Biochemist: The target is S-adenosylmethionine decarboxylase proenzyme from Pseudomonadota: MTIPAIKNADTGTLAGSGMHILVDHYGSLYLTDVMHIEEALTRAAREAGATILSGKFHKFGGHGGVTGVLLLAESHISIHTWPENDYAAIDIFMCGTTQPDKAVAYLEKHLRPARVEITRVNRGLPEPVVPTV

The starting nanobody, numbered sequentially along its chain, is: EVQLQASGGGFVQPGGSLRLSCAASGSIGGIHLLGWFRQAPGKEREFVSAITLSLVDNSYYADSVKGRFTISRDNSKNTVYLQMNSLRAEDTATYYCAPYLFDLGDGAYDYWGQGTQVTVSS

In silico complex, binder last:
Amino acid sequence: MTIPAIKNADTGTLAGSGMHILVDHYGSLYLTDVMHIEEALTRAAREAGATILSGKFHKFGGHGGVTGVLLLAESHISIHTWPENDYAAIDIFMCGTTQPDKAVAYLEKHLRPARVEITRVNRGLPEPVVPTV
Amino acid sequence: EVQLQASGGGFVQPGGSLRLSCAASGSIGGIHLLGWFRQAPGKEREFVSAITLSLVDNSYYADSVKGRFTISRDNSKNTVYLQMNSLRAEDTATYYCAPYLFDLGDGAYDYWGQGTQVTVSS
Repeated sequence: MTIPAIKNADTGTLAGSGMHILVDHYGSLYLTDVMHIEEALTRAAREAGATILSGKFHKFGGHGGVTGVLLLAESHISIHTWPENDYAAIDIFMCGTTQPDKAVAYLEKHLRPARVEITRVNRGLPEPVVPTV
Repeated sequence: EVQLQASGGGFVQPGGSLRLSCAASGSIGGIHLLGWFRQAPGKEREFVSAITLSLVDNSYYADSVKGRFTISRDNSKNTVYLQMNSLRAEDTATYYCAPYLFDLGDGAYDYWGQGTQVTVSS
């Protein structure tokens, strides 16, 4: 596997870069269900090939929103729901040999949003290396 | 084909304590959450508590039992415990442990077993 020809690839300038996927769910079925959300994120991480290190999930009073995070060897998955807005914000950041799009697909299937917005950002890219510097 | 067996019920006076056990045998690799539920005669089953069976260490409680009940797990014995303190007459019910069966569509608890009777009476 080759990366773009950077003659001083000595820095591994593209090594370790990660895909950061921001997922907006509108109209999901389980916005107040902390146990379902924990299960869904846990399985999504495994579908993506990630290694779970720890996690924490919390259900608020009031509207019953949920916030949670899984700490992964490959970075993290997090969620925050606003039942009052019929909305969930999902953050999937994974590096290495993972397949984060499998987590995206898994969560869409099992949280059942009516509409999804997805933004993808590459993170951890080093600055370009100029040969004379 | 997981097998779950709840035990540890009994008769206790108000303010007393009991510890329930849920022993799991067979294939448990697909179970991420194990829950306790209870059902009093003539009432619907209600959620009591749940615990994660993975490296993610989370526990959940119904409002009616928070501060009085503690769920825990002994990884070496594949057993989950429910410590019930400050028991009240309203806690009288048959208690069941059940896995969260995510593969059955919407991720529902679907196995109930025999249960164990808890009776709190003065």

Structural biologist: Every structure and outcome we discuss is a computed prediction rather than a measurement.

Biochemist: How do you rate changing the binder's leucine 33 to methionine?

Structural biologist: Neutral for predicted binding, so the starting design remains the parent sequence. Both side chains, in CDR1, rest against target Met35. Methionine also reaches Glu38, but the backbone of binder Gly30 loses its hydrogen bond to target Arg43.

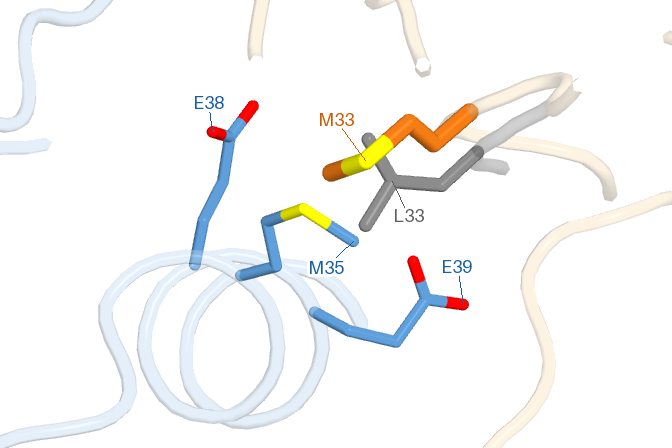
Leucine 33 to methionine beside target Met35, Glu38 and Glu39, with the old side chain gray, the new one orange and target residues blue. Each close-up shows one of several predicted models, with close polar atoms joined by dashes; some don't hold up in repeat predictions, and the text doesn't count them.

Biochemist: True or false: with threonine 52 to tryptophan, the mutant binds less well than the parent sequence.

Structural biologist: True, it is predicted to bind far less well. Thr52 in CDR2 hydrogen-bonds to target Glu38, whereas the mutant has no reliable placement on the target. The bulky ring probably cannot fit where the small hydroxyl does.

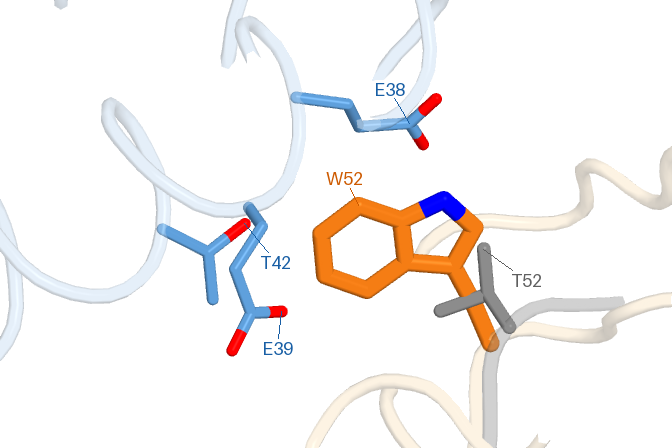
Threonine 52 to tryptophan, with target Glu38, Glu39 and Thr42.

Biochemist: I'm worried valine 56 to leucine might wreck binding. Should I be?

Structural biologist: No, predicted binding improves greatly, and this becomes the parent sequence. Valine in this CDR2 position contacts target Gly55, while leucine also reaches Glu38, Ser54 and Leu70, apparently filling space between helix and sheet. Binder Asn58 gains a hydrogen bond to the target's Gly55 backbone and contact with its Lys56, although binder Gly30 loses its bond to target Arg43.

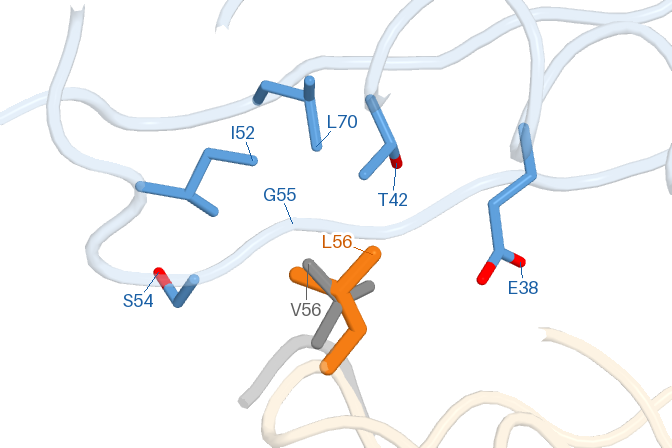
Valine 56 to leucine, with target Glu38, Ser54, Gly55 and Leu70.

Biochemist: How would you rate histidine 32 to phenylalanine?

Structural biologist: Very harmful, by prediction. His32 in CDR1 hydrogen-bonds to target Glu38 and lies against Glu38, Glu39 and Thr42. The mutant yields no convincing complex, perhaps because its nonpolar ring offers those acids no hydrogen bond.

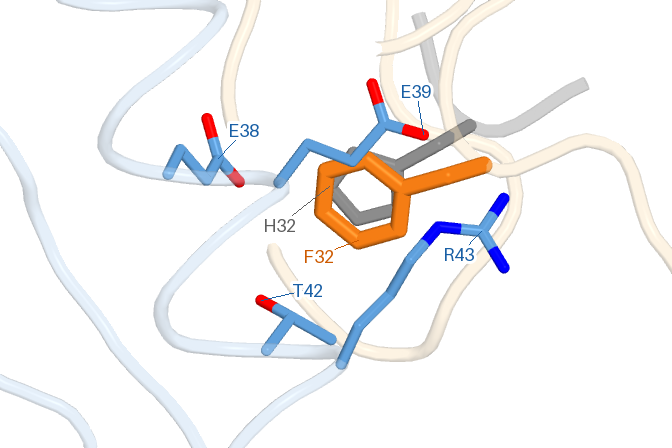
Histidine 32 to phenylalanine, with target Glu38, Glu39, Thr42 and Arg43.

Biochemist: True or false: histidine 32 to asparagine weakens binding.

Structural biologist: True, modelled binding is weaker. Asparagine hydrogen-bonds to target Glu38 and Glu39 but gives up histidine's packing, and binder Asn58 loses its bond to target Gly55. Hydrogen bonding alone seems insufficient here.

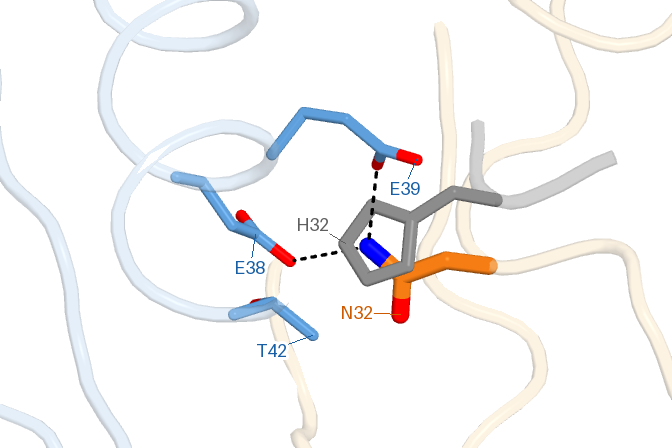
Histidine 32 to asparagine, with target Glu38, Glu39 and Thr42.

Biochemist: Should I worry about leucine 34 to isoleucine?

Structural biologist: Yes, binding is predicted to worsen. Neither residue makes lasting contact with the target, but binder His32 loses its packing against target Thr42. Branching nearer the backbone may shift CDR1.

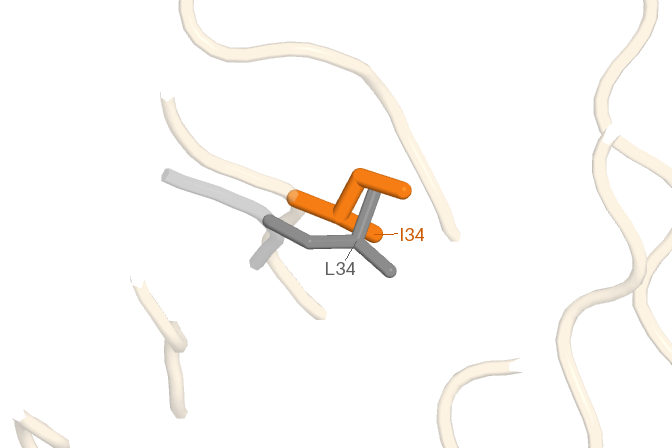
Leucine 34 to isoleucine, with no target residue close enough to draw.

Biochemist: What is your rating for leucine 55 to tyrosine?

Structural biologist: Harmful to predicted binding. Leu55 in CDR2 only grazes target Ile52 and Leu53, while tyrosine settles against both. That added contact doesn't explain the decline.

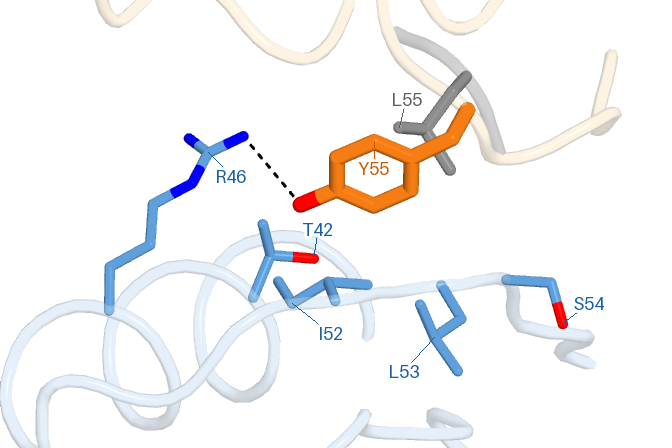
Leucine 55 to tyrosine, with target Ile52, Leu53 and Ser54.

Biochemist: True or false: with leucine 56 to glutamine, binding falls below that of the parent sequence.

Structural biologist: True, far below in the predictions. Leucine fits against target Glu38, Ser54, Gly55 and Leu70, but the mutant cannot be placed with confidence. A polar amide probably suits this partly hydrophobic spot poorly.

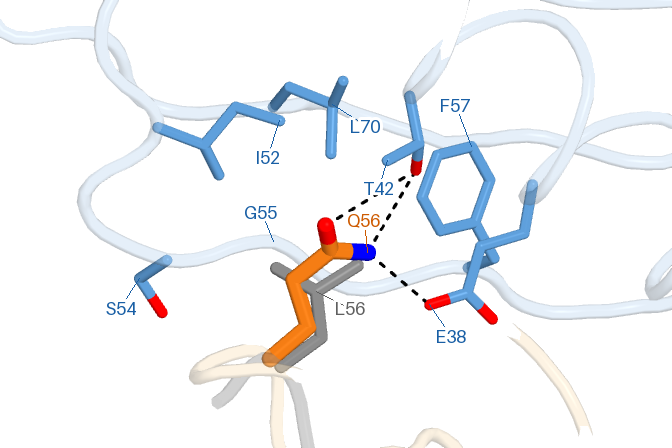
Leucine 56 to glutamine, with target Glu38, Ser54, Gly55, Phe57 and Leu70.

Biochemist: I'm concerned about phenylalanine 102 to lysine. Should I be?

Structural biologist: Yes, weaker binding is expected. Phe102 in CDR3 nestles among target His36, Glu39, Ala40, Arg43, Tyr106 and His110. Lysine trades this for a salt bridge to target Asp33, while binder Leu104 gains contact with target Glu39 and binder Asn58 loses its bond to target Gly55. The charge pair seems a poor substitute for the ring's broad packing.

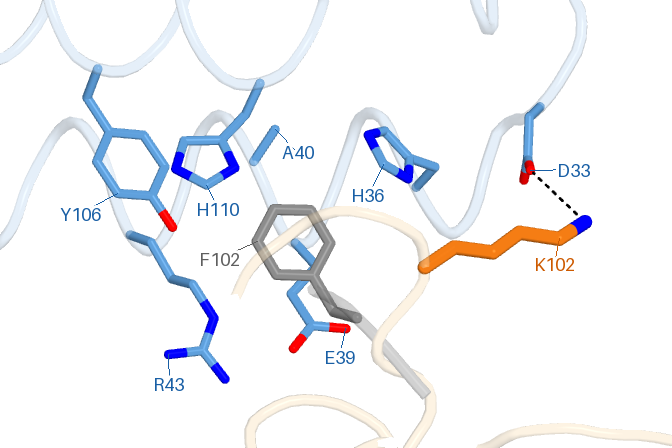
Phenylalanine 102 to lysine, with target Asp33, His36, Glu39, Arg43, Tyr106 and His110.

Biochemist: Rate leucine 56 to arginine for its effect on binding.

Structural biologist: Very harmful, the predictions say. Leucine's fit beside target Gly55 and Leu70 gives way to no dependable binding arrangement. Even with target Glu38 nearby, arginine is probably too long and polar for this space.

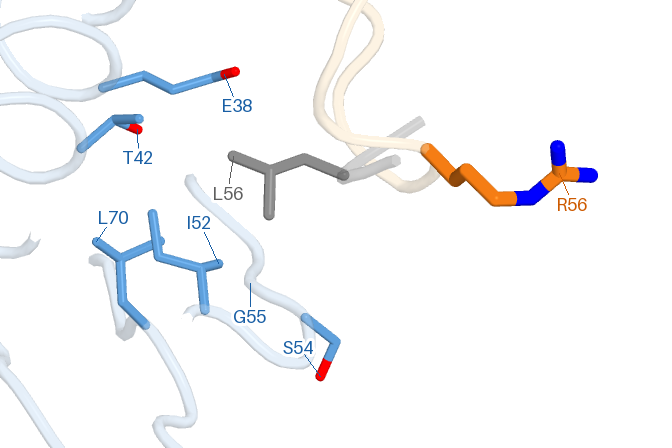
Leucine 56 to arginine, overlaid on the parent's pose, with target Glu38, Ser54, Gly55 and Leu70.

Biochemist: True or false: aspartate 57 to asparagine costs some binding.

Structural biologist: False; predicted binding improves, and this mutant becomes the parent sequence. Asp57 in CDR2 has no persistent target contact, and asparagine merely brushes target Lys56. Removing a negative charge near an acidic surface might help, but the contacts don't settle the reason.

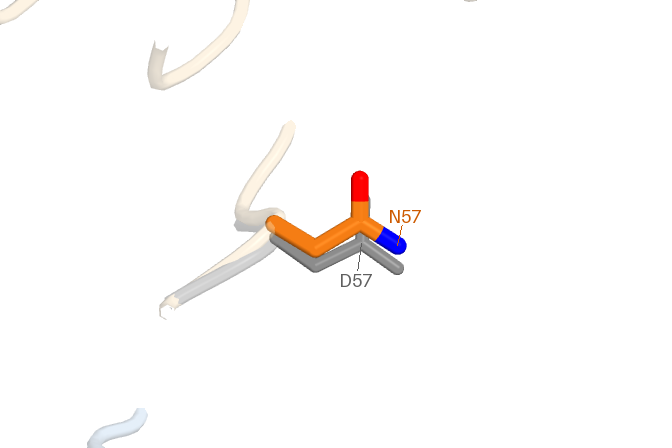
Aspartate 57 to asparagine, with no target residue near enough to show.

Biochemist: Is aspartate 103 to tyrosine cause for worry?

Structural biologist: Yes, computed binding worsens sharply. Asp103 in CDR3 lightly touches target Tyr30, His36 and His110, whereas tyrosine finds no stable partner. Binder His32 gains a hydrogen bond to target Thr42, but binder Phe102 loses contact with target Arg43, and binder Asn58 its bond to target Gly55. The mutation may unsettle the wider interface.

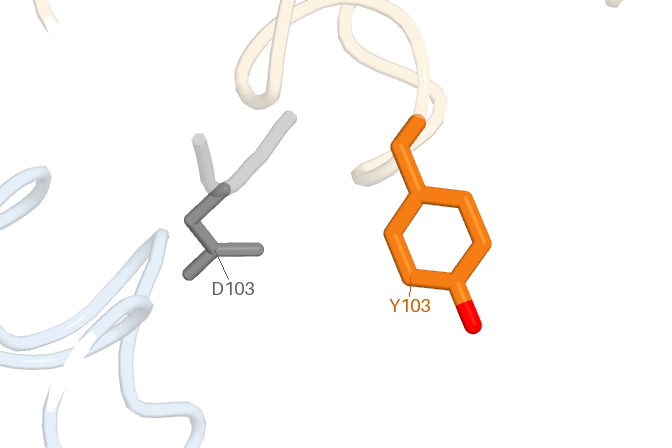
Aspartate 103 to tyrosine, with the parent overlaid on the mutant's pose and no target residue within drawing range.

Biochemist: How do you rate tyrosine 100 to arginine?

Structural biologist: Beneficial for predicted binding, so it joins the parent sequence. Tyr100 in CDR3 hydrogen-bonds to target Asp33 and leans on Met35. Arginine keeps the Met35 contact and forms a salt bridge with Asp33, plausibly a better match for that acid.

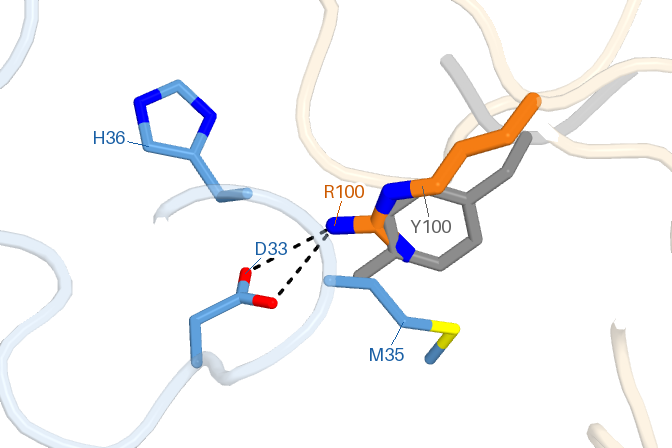
Tyrosine 100 to arginine, with target Asp33, Met35 and His36.

Biochemist: True or false: with glycine 107 to serine, the nanobody binds less well.

Structural biologist: False; it is predicted to bind about as well, and the parent sequence stays. Neither residue at this CDR3 position engages the target consistently.

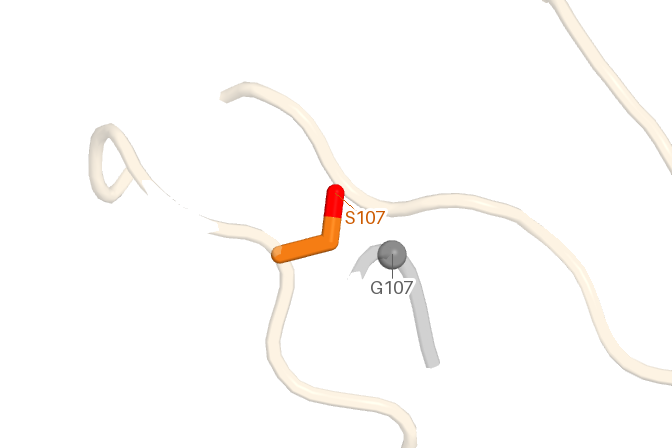
Glycine 107 to serine, with no target residue close enough to draw.

Biochemist: I'm worried histidine 32 to aspartate might spoil binding. Should I be?

Structural biologist: Yes, binding is predicted to be far worse. Aspartate still touches target Glu39 and forms a salt bridge with Arg43, while binder Asn58 gains packing against target Glu38. However, histidine's bond to Glu38 and contact with Thr42 disappear, and a negative charge now sits beside Glu39. Those losses and the repulsion probably outweigh the gains.

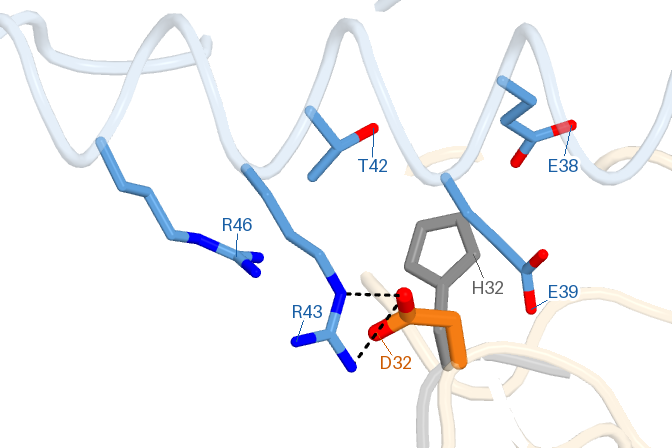
Histidine 32 to aspartate, with target Glu38, Glu39, Thr42 and Arg43.

Biochemist: How would you rate glycine 105 to tyrosine?

Structural biologist: Neutral in the predictions, so it isn't carried forward. Neither residue holds a contact with the target, suggesting that this CDR3 position accommodates a ring without using it.

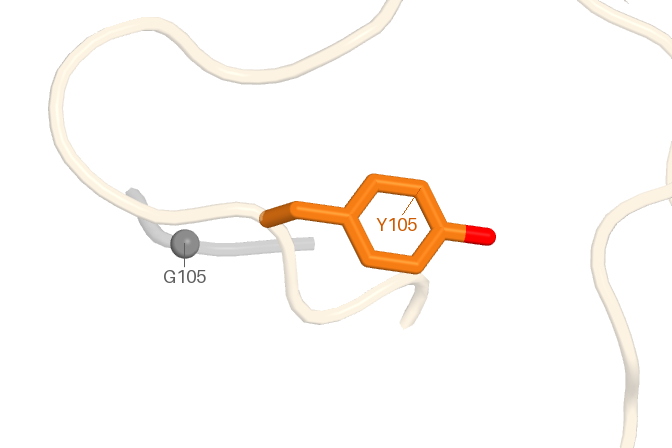
Glycine 105 to tyrosine, with no target residue near enough to show.

Biochemist: Which design comes out best overall?

Structural biologist: The one combining valine 56 to leucine, aspartate 57 to asparagine and tyrosine 100 to arginine. It is predicted to bind far better than the starting nanobody, with a confidently modelled interface. Its sequence is: EVQLQASGGGFVQPGGSLRLSCAASGSIGGIHLLGWFRQAPGKEREFVSAITLSLLNNSYYADSVKGRFTISRDNSKNTVYLQMNSLRAEDTATYYCAPRLFDLGDGAYDYWGQGTQVTVSS

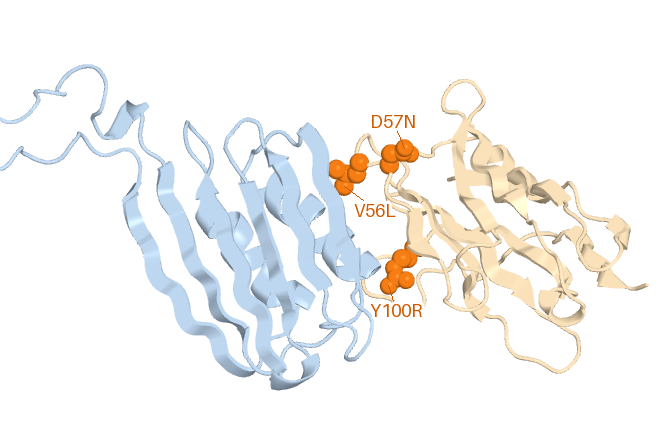
The whole final complex, with the target pale blue, the binder pale orange and side chains that differ from the start as orange spheres.

Biochemist: What does this target want from a binder?

Structural biologist: The predictions favor hydrogen-bond donors and well-placed positive charge facing its acids. Binder His32, Thr52, Asn58 and Tyr60 all bond to target Glu38, and binder Arg100 pairs with target Asp33. At position 32, histidine beats every replacement tried, probably because it both bonds and packs.

They also favor fitted hydrophobic side chains: leucine at 56 against the target's sheet, and phenylalanine at 102 against its helices. Binder Leu33, Phe47, Tyr60 and Arg100 gather around target Met35. At the binder's margins, Leu34, Leu55, Asn57 and Asp103 are preferred over the alternatives tried, with Asp103 hydrogen-bonding to target His110 in the final model.

The predictions argue against a bulky ring at 52, polar or charged residues at 56, an acid at 32, and exchanging the ring at 102 for a charge.